# Notebook: a nanobody against an SCP2 domain-containing protein

The target is the SCP2 domain-containing protein from *Candidatus* Lokiarchaeota archaeon.

Target sequence: MSEIENAFEIIRKGFNKELASKLRRKLIIEYFIQGEKGGIWSITIYNGKLQIIKEKAGDPDIRLRFSSGNCLLRYYRKEFSELEGFNSGCLFLSGSLTLLFHYYRIIGFKS

Starting nanobody, numbered straight along the chain: QVQLAETGGGLVQPGGARTLSCAASESISNFPILGWYRQAPGKPRELVAEILDNDILVYGDSLKGRFTISRDNAANTVNLQMNNLAPEDTALYYCNAIRLILLRGPQYWGQGTQVTVSS

Predicted starting complex, target first:
Amino acid sequence: MSEIENAFEIIRKGFNKELASKLRRKLIIEYFIQGEKGGIWSITIYNGKLQIIKEKAGDPDIRLRFSSGNCLLRYYRKEFSELEGFNSGCLFLSGSLTLLFHYYRIIGFKS
Amino acid sequence: QVQLAETGGGLVQPGGARTLSCAASESISNFPILGWYRQAPGKPRELVAEILDNDILVYGDSLKGRFTISRDNAANTVNLQMNNLAPEDTALYYCNAIRLILLRGPQYWGQGTQVTVSS
């Protein structure tokens, strides 16, 4: 599996269906991964279900850009902080920080 | 530091209603995530409701439709309206606030207010 696929598998494994079902709206996270095997992925969370597709999925609440698949994978392996990722140029984000924090609780990435 | 104080608990008959209120020692606008949790004896603390920035709502599944969370910026409170109460709603209800600094956020908890539903 590619580094990008491995990163999304971490997200799938952390997904908390019970917590996700409590959110009373659709949540859309857009991932832009730079580099040769990169592109755009969308994660949609709705009705306690997580869907990951390699395309845009509407108007995202949060946009995350990673400079490479390696950067994406290391971030979700918790090998560097958000601040370190910003400073290195590896990670950029825009959108609602509150929704991003809640998304991170849903995928077991932050408590 | 930040202090949260719950009020509105007490004894209520089945089918009754109750509004819980949580006052904060600073502006509630400083907390992008505000919520109510509850804990019955011998059970884990569970989420009842949260209100996020832009009034995005999160509710516990078993409580859908009976409980409503809201902000009152003028009173500087976050409120939980509970309707059609049943004995299984008996619990200590806690106010929770999260301050976010770059995707990290200390949590603050109140002391809790007891709601007891009896026949």

No measured affinities stand behind these notes; structures and outcomes alike were computed.

## CDR2 along the target's T98 helix and R24–R25 loop

Design 1 carried E50L + D53Y, both in the binder's CDR2. E50 had formed a salt bridge with the target's R105, while D53 had hydrogen-bonded to the target's T98 and rested against it. Affinity class for E50L + D53Y: compromised, by prediction. The model settled on no reliable pose, so there were no new contacts to read. Leucine cannot pair with an arginine's charge, which probably hurt, but the two swaps came together and their shares could not be separated. The starting design remained the current lead.

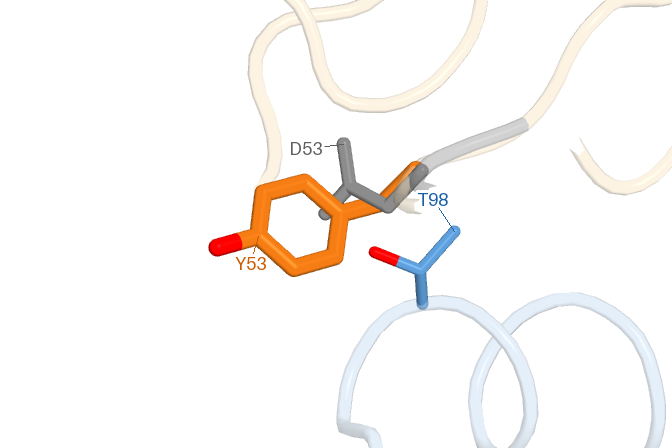
Close-up of D53Y beside the target's T98, with the variant laid onto the earlier design's pose; the old side chain is gray, the new one orange and the target residue blue. The close-ups each come from a single predicted structure, whose polar contacts are dashed; the description keeps to bonds found in a majority of the models.

Design 2 made a single swap, I56T. In CDR2, I56 had lain against two target residues, R25 and L99. All told, the I56T variant was predicted to bind the target about as strongly as before. T56 kept its contact with R25 and lost the one with L99. Threonine is smaller and more polar than isoleucine, so it plausibly gave up some greasy contact without disturbing the rest. The swap was not carried forward.

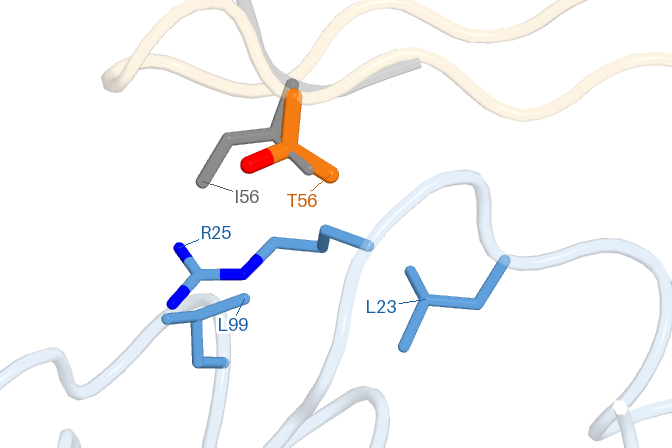
Close-up of I56T with the target's L23, R25 and L99.

Design 3 paired D53T + L57Y. D53 was still the partner of the target's T98, and L57 was joined to the target's R24 by a hydrogen bond between the two backbones. For D53T + L57Y, predicted binding to the target was lower. Again no dependable pose emerged. Threonine lacks aspartate's negative charge and tyrosine is much bulkier than leucine; either change could have done the damage, and nothing here told them apart. The lead stood.

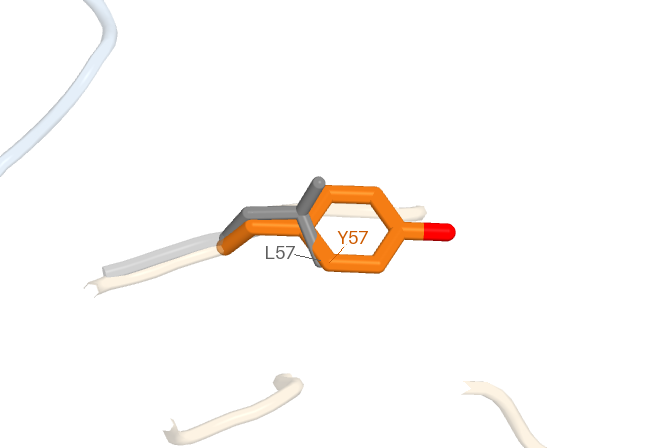
Close-up of L57Y, with no target residue close enough to be drawn.

Design 4 combined D53N in CDR2 with L102Y in CDR3. D53 had the same T98 contacts as before, and L102 only grazed the target's F86. Upon D53N + L102Y, the complex was predicted to form less readily. The modelled pose was too uncertain to show what replaced the old contacts. Asparagine is close to aspartate in size but carries no charge, so the lost charge may have mattered; the added bulk of tyrosine was an equally open explanation. Neither swap was kept.

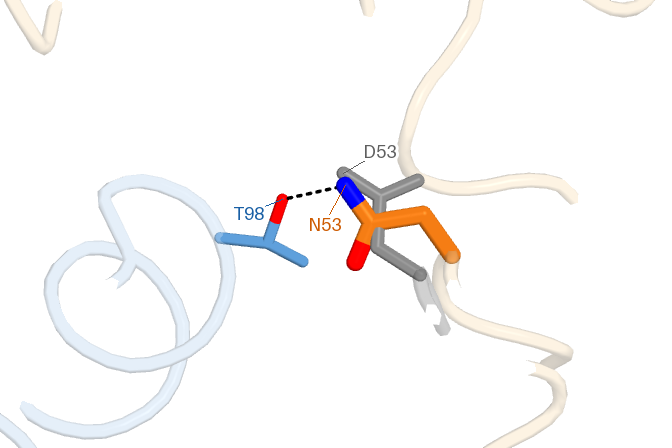
Close-up of D53N with the target's T98.

Design 5 joined N54D + V58I, both in CDR2. N54 had no lasting contact with the target, whereas V58 nestled among the target's K22, L23 and H102. Against the target, N54D + V58I was predicted to make for a far better binder. I58 touched the same three residues as V58, and D54 still had no steady partner. Isoleucine offers slightly more greasy surface, and an added negative charge could suit a neighborhood containing K22, R24 and R25, but the gain belonged to the pair. Both swaps entered the current lead.

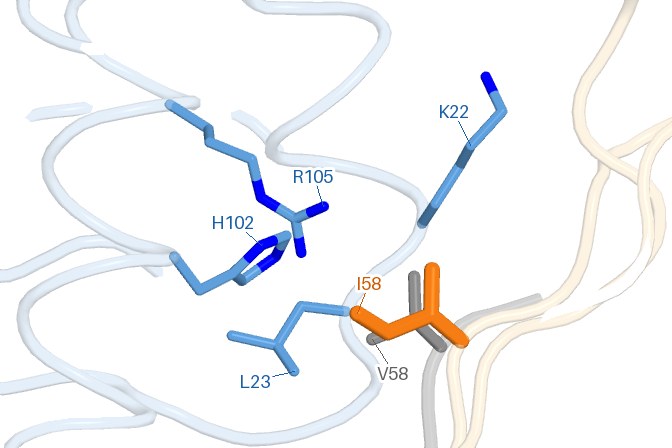
Close-up of V58I with the target's K22, L23, H102 and R105.

## CDR1 at T98

Design 6 tested P32A. P32, in the binder's CDR1, sat against the target's T98. Should P32A be made, the prediction ran, recognition of the target would continue essentially unaltered. A32 still touched T98. The smaller side chain apparently covered enough of that threonine to serve equally well. The lead kept its proline.

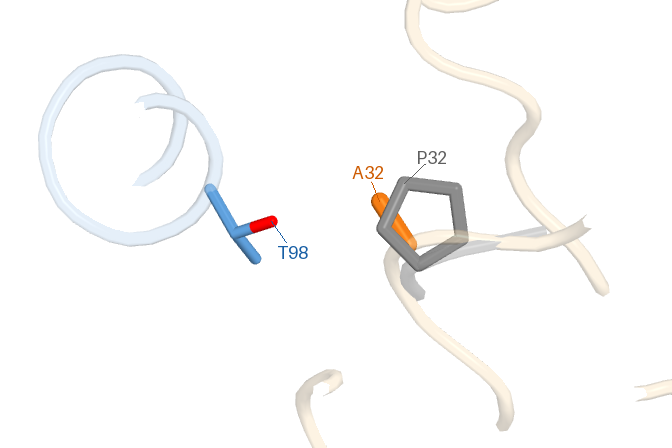
Close-up of P32A with the target's T98.

## CDR2 positions 50 and 58

Design 7 made the swap E50A by itself. E50 held its salt bridge with the target's R105. Affinity class for E50A: severely compromised, as computed. No trustworthy pose came back. Alanine has neither charge nor reach, so the likeliest reason was that the target's arginine lost its partner. The current lead was left unchanged.

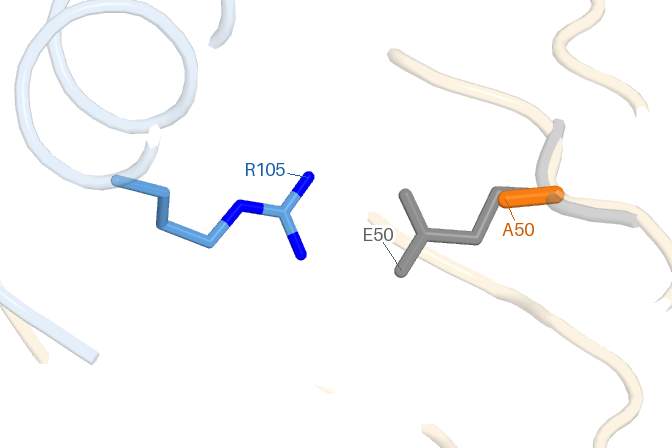
Close-up of E50A with the target's R105, the variant laid onto the earlier design's pose.

Design 8 brought together I58P in CDR2 and R104I in CDR3. I58 was packed among the target's K22, L23 and H102; the binder's R104 had no stable contact with the target. All told, the I58P + R104I variant was predicted to bind the target far more weakly. The model could not place it with confidence. Proline is rigid and has less greasy side chain to offer than isoleucine, which may explain much of the loss, though the change at 104 was never separated from it here. Both swaps were dropped.

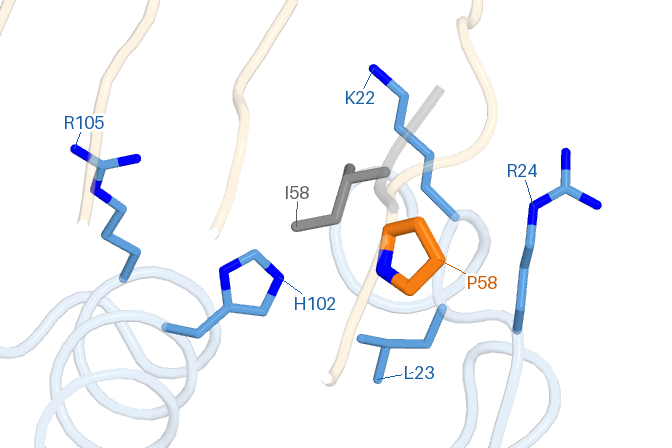
Close-up of I58P with the target's K22, L23, R24, H102 and R105.

## CDR3 over F101

Design 9 replaced one CDR3 residue, I101P. I101 made no steady contact with the target, although its neighbor L100 did. For I101P, predicted binding to the target was far lower. No firm pose was found. Lost contacts at 101 could not explain this, since there were none to lose; proline's rigidity may instead have disturbed the loop that presents the neighboring leucines. The lead retained I101.

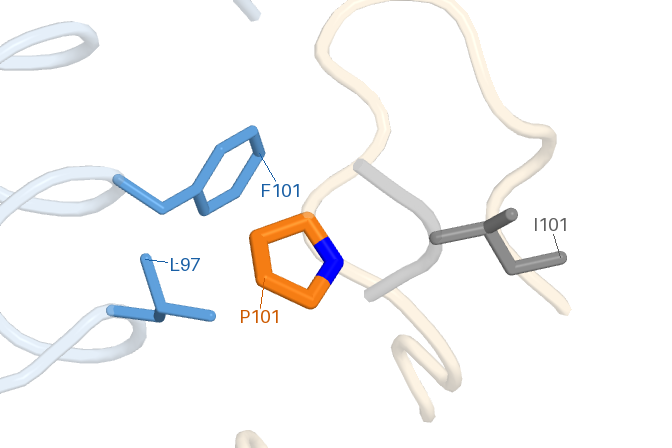
Close-up of I101P with the target's L97 and F101, the variant laid onto the earlier design's pose.

Design 10 carried L100F. In CDR3, L100 lay against the target's T98 and F101. Upon L100F, the complex was predicted to form far less readily. The replacement's contacts could not be read from so uncertain a model. Both side chains are greasy, so size and shape are the likelier trouble: phenylalanine is larger and flat, and may not fit where leucine did. L100 stayed in the lead.

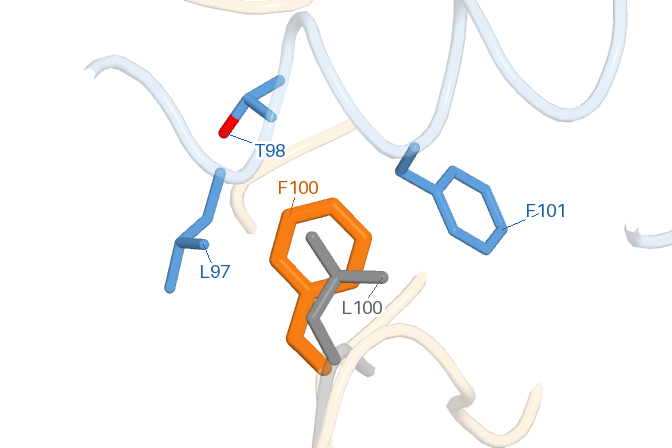
Close-up of L100F with the target's L97, T98 and F101.

Design 11 changed P106I, near the end of CDR3. P106 had no steady contact with the target. Against the target, P106I was predicted to make for a better binder. I106 had no steady contact either, so the interface did not explain the gain. Removing proline's rigidity might have let the loop settle differently, but that remained a guess. P106I joined the current lead.

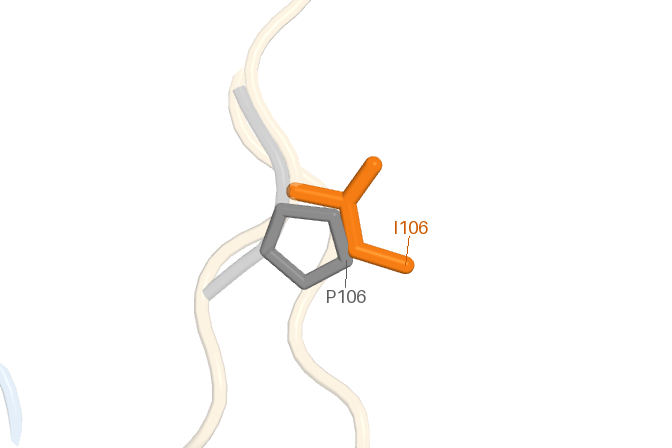
Close-up of P106I, with no target residue close enough to be drawn.

## CDR1 and CDR2 on the updated lead

Design 12 returned to P32A, now on the lead containing D54, I58 and I106. P32 again rested on the target's T98. Should P32A be made on this background, predicted recognition would continue much as before. A32 kept the T98 contact, consistent with a spot where a small side chain was enough. Proline stayed in place.

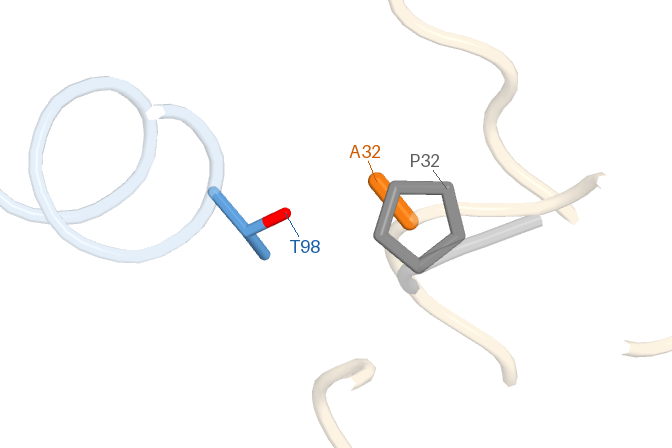
Close-up of P32A with the target's T98, on the updated lead.

Design 13 returned to I56T on the same lead. I56 touched the target's R25 and L99, as it had at the start. Affinity class for I56T: improved, by prediction. T56 kept R25 and gave up L99. Elsewhere, the binder's D54 now formed a salt bridge with R25, and L57 both packed against R24 and made a backbone-to-backbone hydrogen bond with it. When I56T was tried earlier, position 54 was still an uncharged asparagine; the smaller threonine may pay off only with an acid nearby to pair with R25. The swap was carried forward.

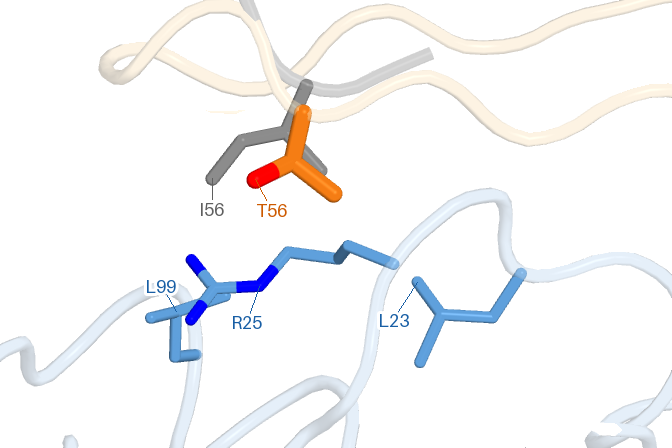
Close-up of I56T with the target's L23, R25 and L99, on the updated lead.

Design 14 made the swap E50Q. E50 was still bridged to the target's R105. All told, the E50Q variant was predicted to bind the target far more weakly. This time there was a pose to inspect: Q50 merely brushed the target's H102. The binder's I33 and L52 gained contacts with H102, while D61 lost K22 and L103 lost both L97 and F101. Glutamine nearly matches glutamate in size but has no charge, pointing to the charge itself as what R105 required. E50 was kept.

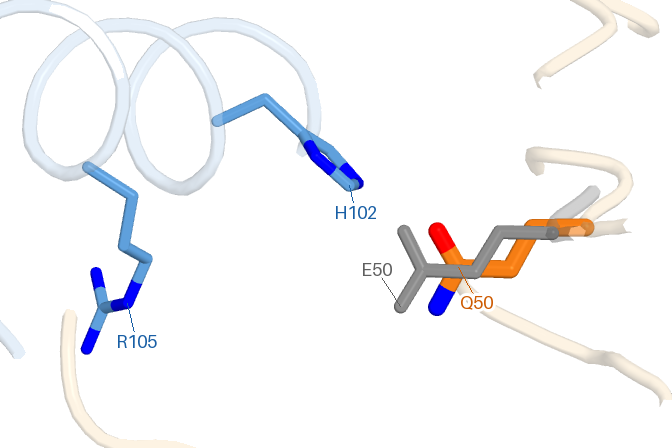
Close-up of E50Q with the target's H102 and R105.

## The far end of CDR3

Design 15 introduced G105R. The binder's G105 came only lightly against the target's F101. For G105R, predicted binding to the target was far lower. No secure pose was returned. Arginine is long and charged where glycine has no side chain at all, so crowding beside F101 was a reasonable suspicion. The lead kept its glycine.

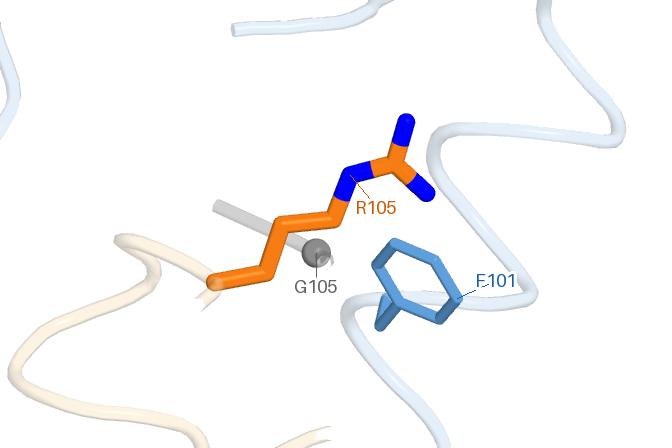
Close-up of G105R with the target's F101.

Design 16 paired P32A in CDR1 with Q107K in CDR3. P32 contacted the target's T98, and Q107 made slight contact with the target's S111. Upon P32A + Q107K, the complex was predicted to form more readily. A32 stayed on T98, while the side chain of K107 hydrogen-bonded to the backbone of S111. L100 gained contact with L97, and L103 lost K110. Because P32A alone had twice changed little, the longer, charged lysine was the likelier source of the gain, though those tests used earlier leads. Both swaps became part of the current lead.

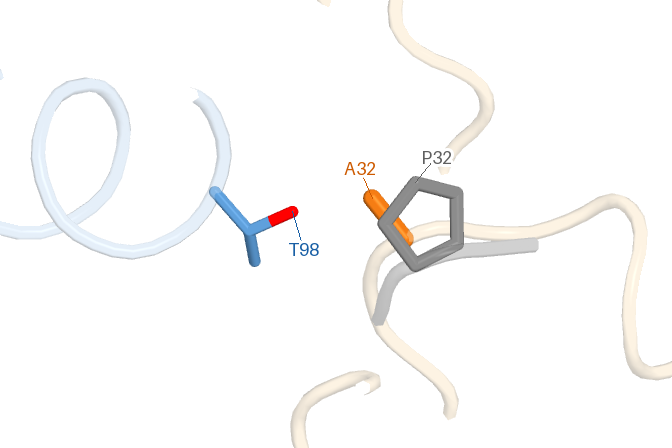
Close-up of P32A with the target's T98, from the design that also carries Q107K.

Design 17 tried R104K in CDR3. The binder's R104 had no steady contact with the target. Against the target, R104K was predicted to make for an essentially unchanged binder. K104 also found no steady partner. The swap preserved the positive charge at a position that did not touch the target, so little change was unsurprising. It was not adopted.

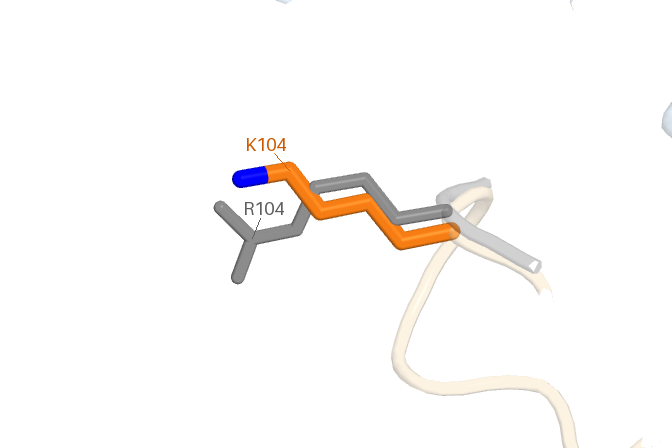
Close-up of R104K, with no target residue close enough to be drawn.

## The best design

The overall best was design 16, predicted to be far better than the start. It carries P32A, N54D, I56T, V58I, P106I and Q107K.

Best nanobody sequence: QVQLAETGGGLVQPGGARTLSCAASESISNFAILGWYRQAPGKPRELVAEILDDDTLIYGDSLKGRFTISRDNAANTVNLQMNNLAPEDTALYYCNAIRLILLRGIKYWGQGTQVTVSS

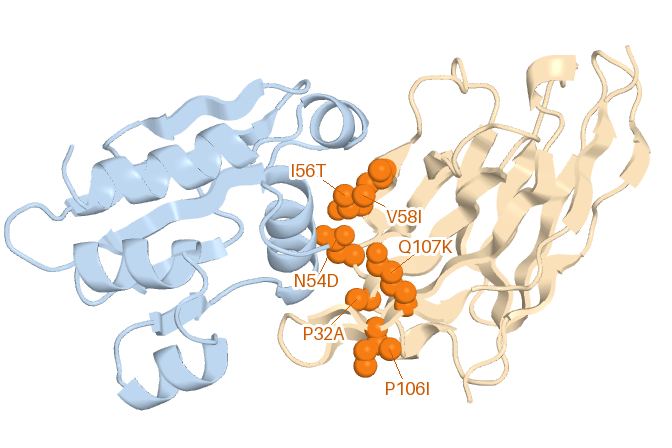
The whole final complex, with the target pale blue, the binder pale orange and the side chains that differ from the start shown as orange spheres.

## What this target wants from a binder

The predictions favor acids facing the target's basic residues. E50 is the clearest case: alanine and glutamine each failed alone, so the negative charge opposite the target's R105 should stay. D53, which bonds to T98, also looks worth keeping, but its three replacements always came with a second swap. At 54, aspartate can pair with R25, apparently best with a small threonine at 56.

Between these charges, the surface favors greasy side chains of the right shape. Isoleucine at 58 suits the pocket of K22, L23 and H102, although its gain came alongside N54D, and proline's failure there alongside R104I. In CDR3, L100 should remain leucine rather than phenylalanine. I98 and L103 also cover F101, but neither was varied.

Elsewhere, position 32 accepts proline or alanine against T98, and 104 accepts arginine or lysine. Lysine at 107 probably helps by reaching the backbone of S111. Isoleucine is favored over proline at 106, for reasons the contacts do not show. The main things to avoid are losing the charge at 50, putting proline at 101, and placing a bulky charged side chain at 105.